# Mutating a minibinder against an RloB domain-containing protein

The target was an RloB domain-containing protein from Burkholderiales.

Target sequence: MAKRAAPPAQHAVRRAALLVGEGFAEQAFLSHLKSLYVQRGTKYITIKTAKGKGGAYVLNFALNQSRYFAFDEVAAMLDTDAAWGDDQRALAAREKVLVFECQPCLEALLLAVAGERVPQGNSARIKRAFEQALGGEAHDPKLYLNKFPKQVLDDACKRLPVLAAVVKFLTD

Starting binder sequence: NLEYDPNKSPEEIEKAYEKKMEYLLSFRKLIRDAKEKSPELEKLAIKVVKKAAKQLGFSEDELFAIQ

Predicted structure:
């Protein structure tokens, strides 16, 4: 009797999901979440960086990826402070792209996750406040290991619906 | 293959896995697009993908799991 082949990487993948972030900060944060919440053998999560400014650019990047790769689910995490409005929301809904909006930017969400005050003002002010409060930049992967352990994120999911939705996307 | 770095870092192993998954997801896309057009085109696409996957060293179980 022929032996069964050893379980290949496919034992890890019955469902494949794409999650697109705007830049290196989203890459670092989403990769951190993936490492904490996604067990091997459950769901294949591909995180990609659009490398462009504005929510429309992130959404279009995700749509272009779907032209070449058959993901079962597609989502985008994007800032609302540029090139994002009802036309883009309608397009995302029509194309079945889940959108995780960071208002006005990712650093505002991250400050709230960390239990820090989110200052009023534009994204540049919020990013400076983030760097001062957390002691580093949002694109630094080591910041997440030090400041965003799973317990902090679990607690934040109870009060921050956007974070809870991202974690649900990674795990469901 | 073996003549260049038998002790790959965790990053290199993950990158190779991601490349493999990109091939599998692109194969899935080809089959699903053909299926949308006709059952005949779906059968042809599956045949083409099986040949390509065999040349790349993928198992049929891997292809089945992502369909």
């Amino acid at each position: 009797m022929a032996k069964r082949a050893a379980p290949p990487a496919q034992h890890a993948v019955r469902r494949a999901a794409l999650l697109v972030g705007e830049g290196f900060a989203e890459q670092a944060f989403l990769s951190h979440l993936k490492s904490l919440y996604v067990q091997r053998g459950t769901k294949y999560i591909t995180i990609k960086t659009a490398k462009g400014k504005g929510g429309a650019y992130v959404l279009n990047f995700a749509l272009n990826q779907s032209r070449y790769f058959a993901f079962d689910e597609v989502a985008a995490m994007l800032d609302t402070d540029a090139a994002w409005g009802d036309d883009q929301r309608a397009l995302a809904a029509r194309e079945k792209v889940l959108v995780f909006e960071c208002q006005p930017c990712l650093e505002a969400l991250l400050l709230a996750v960390a239990g820090e005050r989110v200052p009023q003002g534009n994204s540049a002010r919020i990013k400076r406040a983030f760097e001062q409060a957390l002691g580093g930049e949002a694109h630094d992967p080591k910041l997440y290991l030090n400041k965003f352990p799973k317990q902090v994120l679990d607690d934040a999911c109870k009060r921050l619906p956007v974070l809870a939705a991202v974690v649900k996307f990674l795990t469901d | 293959n073996l003549e260049y770095d038998p002790n790959k870092s965790p990053e290199e192993i993950e990158k190779a896995y991601e490349k493999k998954m990109e091939y599998l997801l692109s194969f899935r896309k080809l089959i699903r697009d053909a299926k949308e057009k006709s059952p005949e085109l779906e059968k042809l696409a599956i045949k083409v993908v099986k040949k390509a996957a065999k040349q790349l060293g993928f198992s049929e179980d891997e292809l089945f799991a992502i369909q």

All structures and effects described here were computed, and none was measured by experiment.

## Round 1: p.Leu25Phe

Binder Leu25, in helix 1, lay against target Ala16, Tyr44, Phe69 and Phe71 and shared a backbone hydrogen bond with target Ala70. The computed verdict on p.Leu25Phe was a large loss. The variant could not be placed reliably on the target, perhaps because a rigid ring was too bulky for this hydrophobic patch. The starting design remained the incumbent.

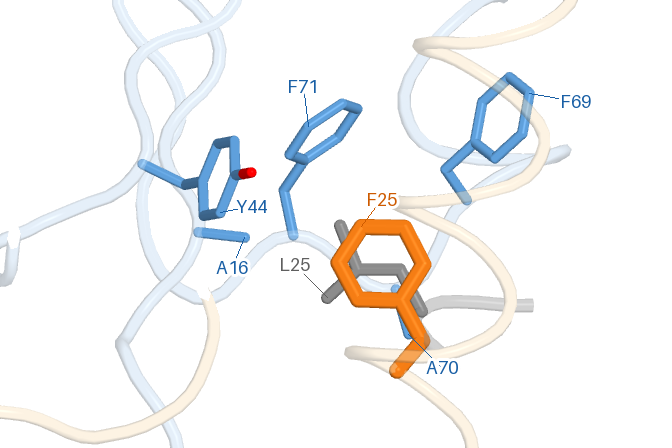
The p.Leu25Phe site, with the old side chain gray, the new one orange, and target Ala16, Tyr44, Phe69, Ala70 and Phe71 blue. Throughout, dashed lines are the polar contacts of just the one model drawn; a bond that most other predictions lack is treated as absent in the text.

## Round 2: p.Met21Tyr, p.Leu25Ile and p.Glu62Asn

Binder Met21 touched target Val13 and Tyr44, binder Leu25 occupied the hydrophobic patch, and binder Glu62, in helix 3, had no lasting contact. From what the model said, these mutations likely diminished binding greatly. No dependable complex emerged. Reshaping two hydrophobic contacts may have spoiled the fit, but no mutation could be blamed individually.

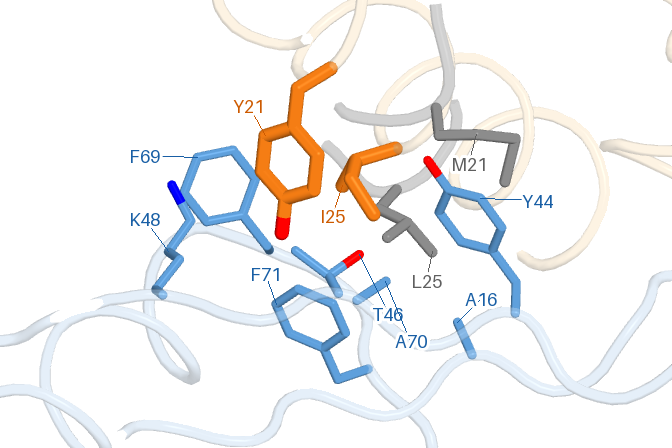
The p.Leu25Ile and p.Met21Tyr sites with target Ala16, Tyr44, Phe69 and Phe71.

## Round 3: p.Glu22Val

Binder Glu22, in helix 1, formed a salt bridge with target Lys48 and leaned on target Phe69. Scoring p.Glu22Val suggested much poorer binding. The binder's placement became uncertain, plausibly because valine had no charge to pair with the lysine.

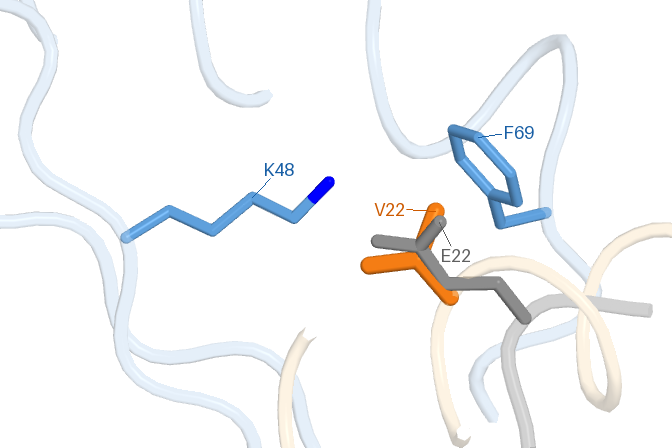
The p.Glu22Val site with target Lys48 and Phe69.

## Round 4: p.Glu22Asp

The same binder glutamate, beside target Lys48 and Phe69, was shortened by one methylene group. In the prediction, p.Glu22Asp was likely an improvement, and the variant became the incumbent. Aspartate kept both contacts, while binder Leu25 lost touch with target Tyr44. A shorter acid may have held the salt bridge with less flexibility to give up.

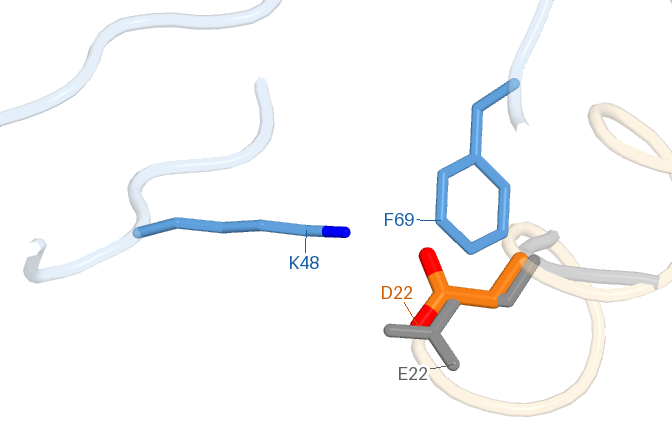
The p.Glu22Asp site with target Lys48 and Phe69.

## Round 5: p.Tyr17Arg

Binder Tyr17, in helix 1, rested against target Tyr44. Predicted affinity after p.Tyr17Arg was reduced, and the mutation was dropped. The arginine lay against target Arg40 instead, so in this setting it probably traded aromatic packing for repulsion between like charges.

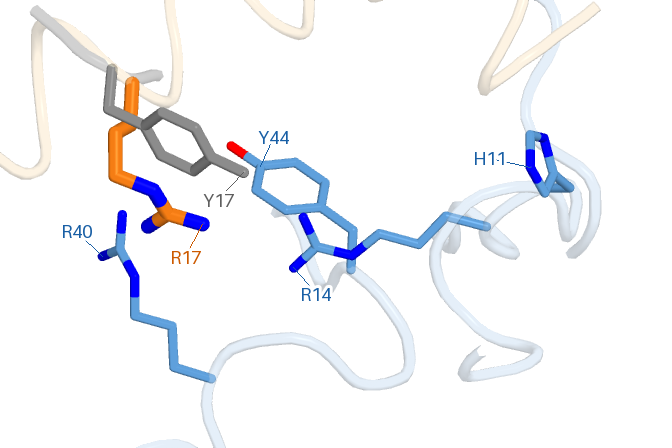
The p.Tyr17Arg site with target Arg40 and Tyr44.

## Round 6: p.Arg32Gln

Binder Arg32, in helix 1, made a salt bridge with target Asp72. As modelled, p.Arg32Gln was a large loss for binding. Glutamine only grazed target Ala70, the binder shifted, and binder Asp22 parted from target Lys48. The arginine's charge pair may have steadied this particular arrangement.

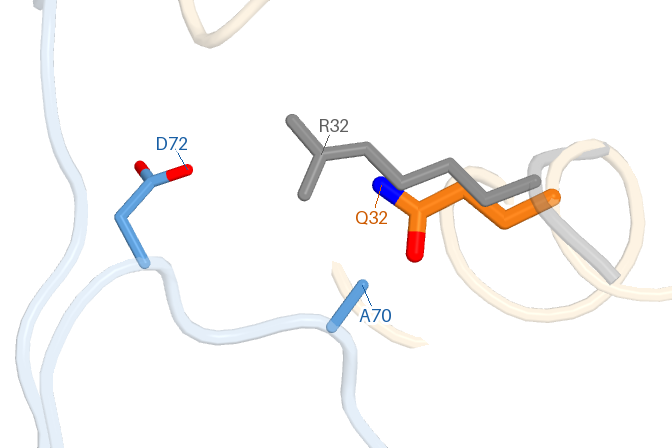
The p.Arg32Gln site with target Ala70 and Asp72.

## Round 7: p.Lys29Pro

Binder Lys29 lay along target Arg67, Tyr68, Phe69 and Ala70. Once p.Lys29Pro was scored, the predicted verdict was a heavy loss. No trustworthy placement was found. Proline lacks the backbone amide hydrogen that a helix needs, so it probably distorted helix 1 besides removing a long packing surface.

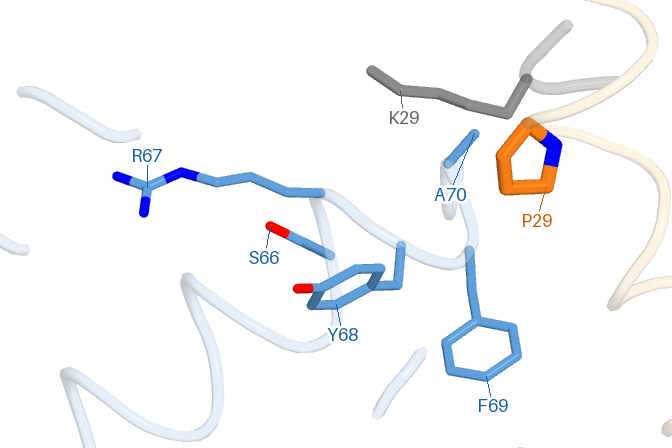
The p.Lys29Pro site with target Arg67, Tyr68, Phe69 and Ala70.

## Round 8: p.Leu2Ile

Binder Leu2, in a loop, just brushed target Arg40. According to the model, p.Leu2Ile likely had no appreciable effect on binding, and the incumbent stood. Isoleucine made no persistent contact, suggesting that the original touch had contributed little.

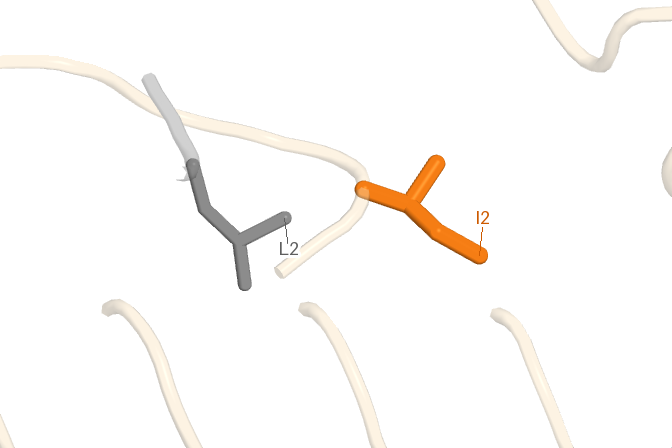
The p.Leu2Ile site, with the old binder overlaid on the new pose and no target residue near enough to draw.

## Round 9: p.Ser26Lys

Binder Ser26, in helix 1, sat against target Phe69. Scoring p.Ser26Lys suggested poorer binding in the model. Lysine still reached that ring, but the binder moved, separating its Asp22 from target Lys48 and its Arg28 from target Ala70. The longer side chain may have kept the helix from seating closely.

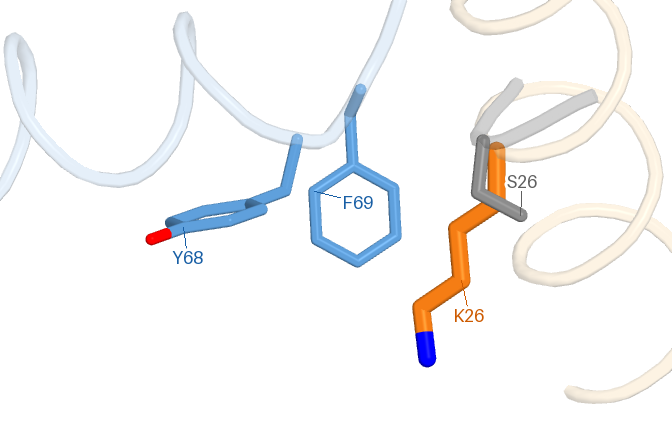
The p.Ser26Lys site with target Tyr68 and Phe69.

## Round 10: p.Leu30Met

Binder Leu30, in helix 1, had no regular partner on the target. By the prediction, p.Leu30Met was likely a setback. Methionine had no partner either, so the contacts did not explain the result.

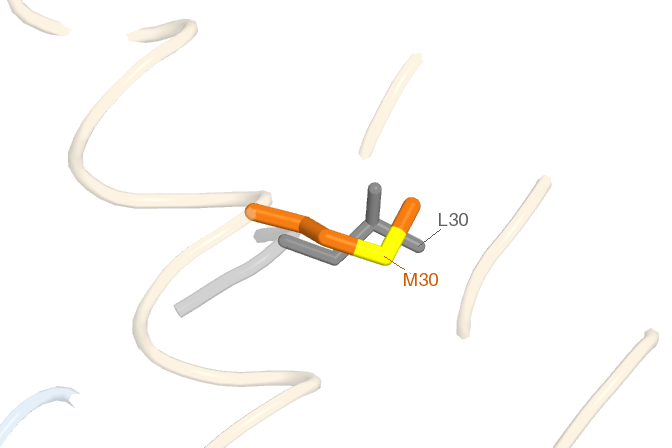
The p.Leu30Met site, with no target residue near enough to draw.

## Round 11: p.Leu2Ala, p.Asp22Pro and p.Arg28Lys

Binder Leu2 skimmed target Arg40, and binder Asp22 engaged target Lys48 and Phe69. Binder Arg28, in helix 1, lay against target Ala70, hydrogen-bonded to its backbone and paired with target Asp72. Computed affinity after these mutations was sharply reduced.

In the shifted complex, the alanine made no lasting contact, the proline only grazed target Tyr44 and Phe69, and the lysine scarcely reached target Ala70 and Asp72. Binder Arg32 lost its salt bridge, although binder Glu14 gained one with target Arg14. Lost charge pairs and a proline within the helix were plausible but inseparable causes.

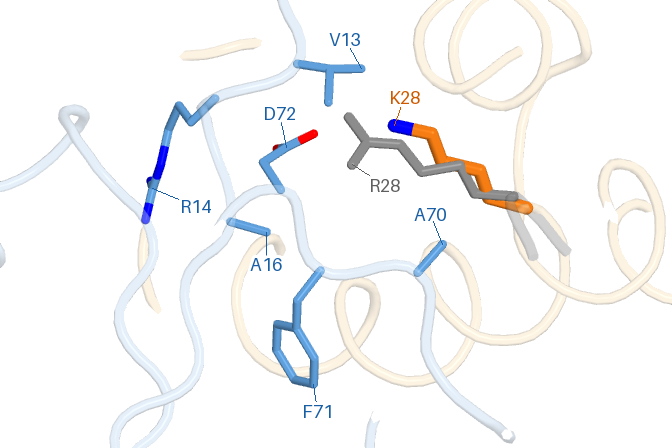
The p.Arg28Lys site with target Ala70, Phe71 and Asp72.

## Round 12: p.Pro6Val, p.Tyr17Phe and p.Ile66Val

Binder Pro6, in a loop, had no stable contact, binder Tyr17 met target Tyr44, and binder Ile66, in helix 3, brushed target Val13. From what the model said, the combination likely weakened binding severely. The new residues made essentially the same contacts, leaving the decline unexplained.

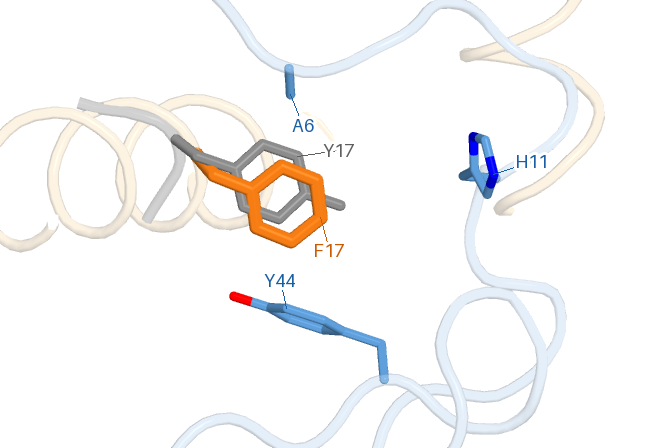
The p.Tyr17Phe site with target Ala6, His11 and Tyr44.

## Round 13: p.Glu18Asp

Binder Glu18, in helix 1, made only glancing contact with target Lys34 and Tyr44. Scoring p.Glu18Asp suggested better predicted binding, and it joined p.Glu22Asp in the incumbent. Aspartate formed a hydrogen bond with target Tyr44, probably because the shorter chain positioned its carboxylate more suitably.

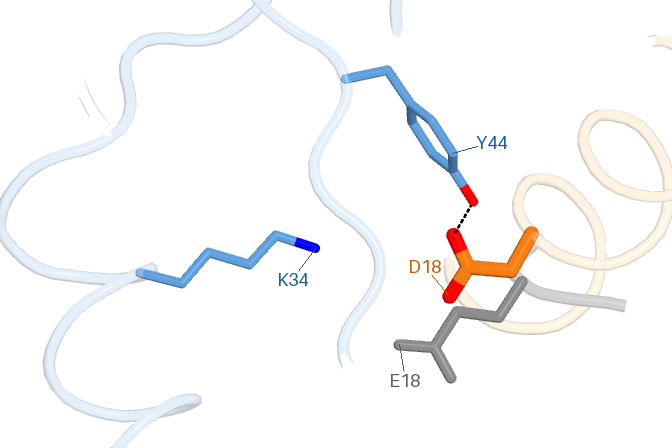
The p.Glu18Asp site with target Lys34 and Tyr44.

## Round 14: p.Pro6Val, p.Met21Ile and p.Ser26Ala

Binder Pro6 had no regular partner, binder Met21 touched target Val13 and Tyr44, and binder Ser26 touched target Phe69. As computed, the set was likely a major setback. Alanine kept its contact, but isoleucine reached only target Tyr44. The binder shifted, losing its Arg28 hydrogen bond to target Ala70 and its Arg32 salt bridge. Branched isoleucine may have lacked methionine's reach, although its effect was not isolated.

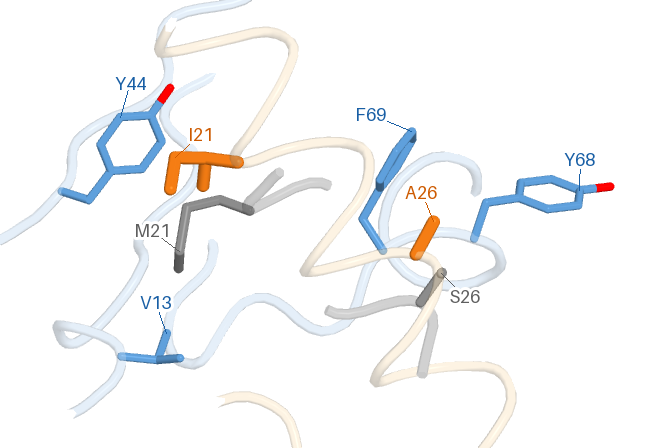
The p.Met21Ile and p.Ser26Ala sites with target Val13, Tyr44, Tyr68 and Phe69.

## Round 15: p.Met21Arg, p.Ser26Ala and p.Lys29Val

Binder Met21 lay on target Val13 and Tyr44, while binder Ser26 and Lys29 together covered target Arg67 through Ala70. Expected affinity after these mutations was greatly reduced. The model gave no reliable complex. A charge at a hydrophobic contact, or valine's short reach and weak helix preference, could each have contributed.

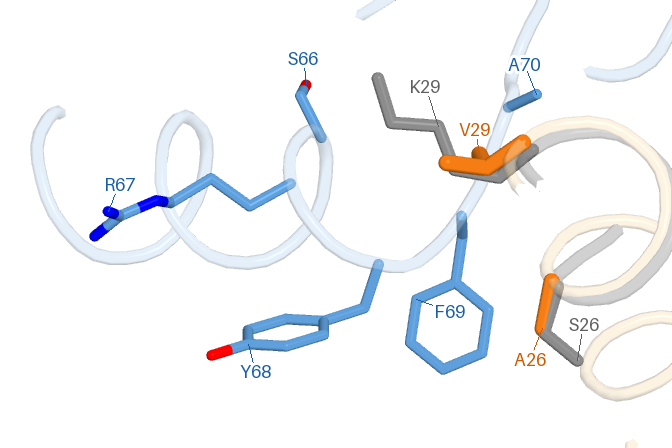
The p.Lys29Val and p.Ser26Ala sites, overlaid on the earlier pose, with target Arg67, Tyr68, Phe69 and Ala70.

## Round 16: p.Ala16Glu, p.Tyr17Arg and p.Ala65Leu

Binder Ala16, in helix 1, had no lasting contact, binder Tyr17 met target Tyr44, and binder Ala65, in helix 3, touched target Ala12. Together the mutations were a predicted gain for binding, and all three entered the incumbent.

The glutamate found no partner, while the leucine settled against target Val13 and Arg14. The arginine, though near target Arg40, lay against target Tyr44 and made a backbone hydrogen bond with it. As the binder shifted, its Asp18 gained a backbone hydrogen bond with target Tyr44 and contact with target Thr46, but its Lys29 left target Phe69 and its Arg32 left target Asp72.

Since p.Tyr17Arg alone had fared worse in round 5, its effect probably depended on its neighbors or was outweighed, perhaps by the leucine's added packing.

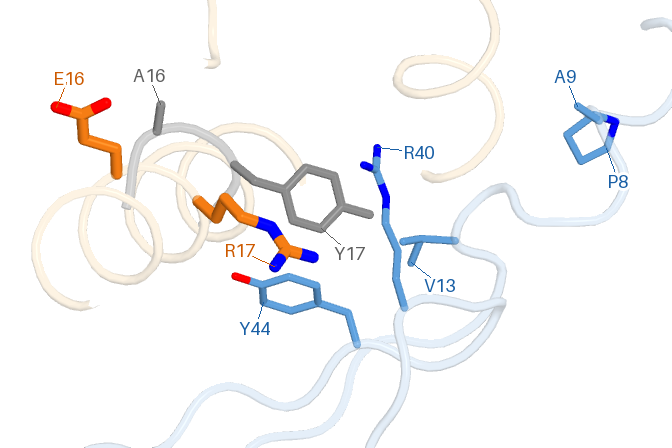
The p.Tyr17Arg and p.Ala16Glu sites with target Val13, Arg40 and Tyr44.

## Round 17: p.Asn1Asp, p.Arg17Phe and p.Phe64Trp

The binder's terminal Asn1 had no stable contact, its Arg17 engaged target Tyr44 near Arg40, and its Phe64, in helix 3, touched target Pro8. The model indicated that these mutations likely diminished binding.

The aspartate stayed unengaged, the phenylalanine met target Gln10 and Tyr44, and the tryptophan met target Ala12, Val13 and Arg14. The binder moved, restoring its Arg32 salt bridge but losing the contacts its Asp18 had just gained, which may have mattered more.

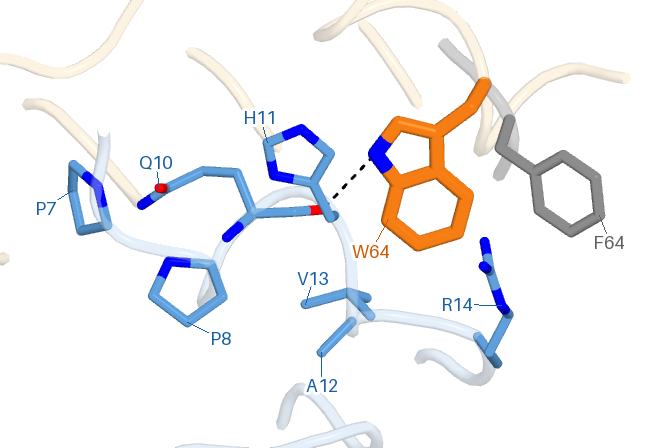
The p.Phe64Trp site with target Pro8, Ala12, Val13 and Arg14.

## Round 18: p.Met21Arg, p.Arg28His and p.Phe64Tyr

Binder Met21 contacted target Val13 and Tyr44, binder Arg28 held target Ala70 and Asp72, and binder Phe64 met target Pro8. Scoring the combination predicted far poorer binding. No credible placement resulted. Arginine may have suited the hydrophobic site poorly, and shorter, mostly neutral histidine was unlikely to keep a salt bridge, but neither was tested alone.

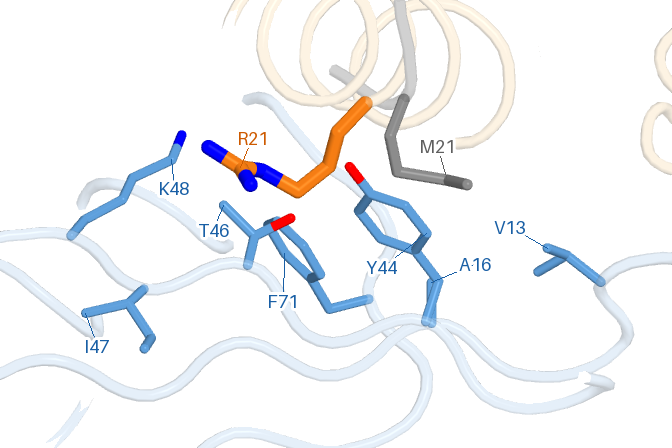
The p.Met21Arg site, overlaid on the earlier pose, with target Val13, Ala16, Tyr44 and Phe71.

## Round 19: p.Glu14Pro, p.Arg17Lys and p.Leu25Tyr

Binder Glu14, in helix 1, paired with target Lys34, binder Arg17 engaged target Tyr44, and binder Leu25 nestled among target Ala16, Phe69, Ala70 and Phe71. The computed verdict on these mutations was a large loss, and the incumbent stood. The binding arrangement was left unresolved. A helical proline and a ring at binder position 25 echoed rounds 7 and 1, and either might have been responsible.

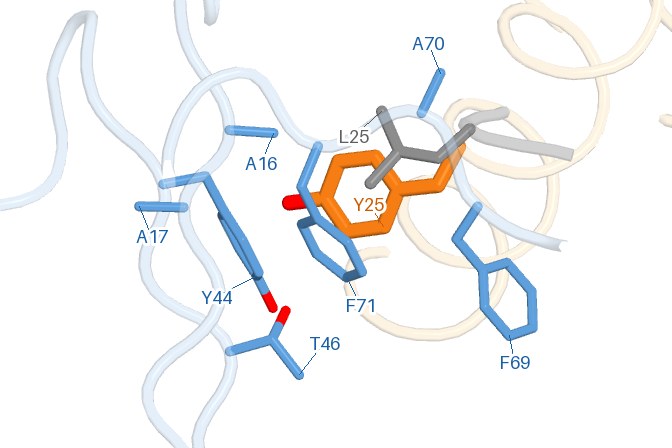
The p.Leu25Tyr site, overlaid on the earlier pose, with target Ala16, Phe69, Ala70 and Phe71.

## The resulting design

The best design overall came from round 16 and carried p.Ala16Glu, p.Tyr17Arg, p.Glu18Asp, p.Glu22Asp and p.Ala65Leu. It was predicted to bind far better than the start, and its interface was modelled with confidence.

Final binder sequence: NLEYDPNKSPEEIEKERDKKMDYLLSFRKLIRDAKEKSPELEKLAIKVVKKAAKQLGFSEDELFLIQ

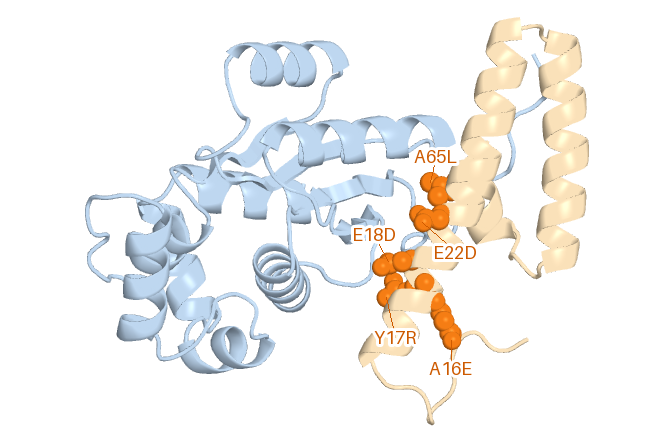
The whole final complex, with the target pale blue, the binder pale orange and the side chains that differ from the start as orange spheres.

## What this target wanted from a binder

The predictions favored an interface carried by binder helix 1, with a hydrophobic center. Binder Leu25 fitted against target Ala16 and Phe69 through Phe71, while binder Met21 spanned target Val13 and Tyr44. Every variant replacing either fared far worse, although only p.Leu25Phe was tested alone.

Short acids were favored beside this center, with binder Asp18 hydrogen-bonding to target Tyr44 and binder Asp22 pairing with target Lys48. Each improved on glutamate as a single mutation. Farther along the binder, the predictions preferred small Ser26 against target Phe69, Arg28 reaching target Ala70 and Asp72, and long Lys29 against target Arg67 and Tyr68. Binder Arg32 was much preferred to glutamine, although the best design lacked its salt bridge. Binder Glu16, Arg17 and Leu65 were supported only as a group.

The predictions argued against proline in helix 1, an aromatic ring at binder position 25, losing the acid at 22 and placing a long side chain at 26.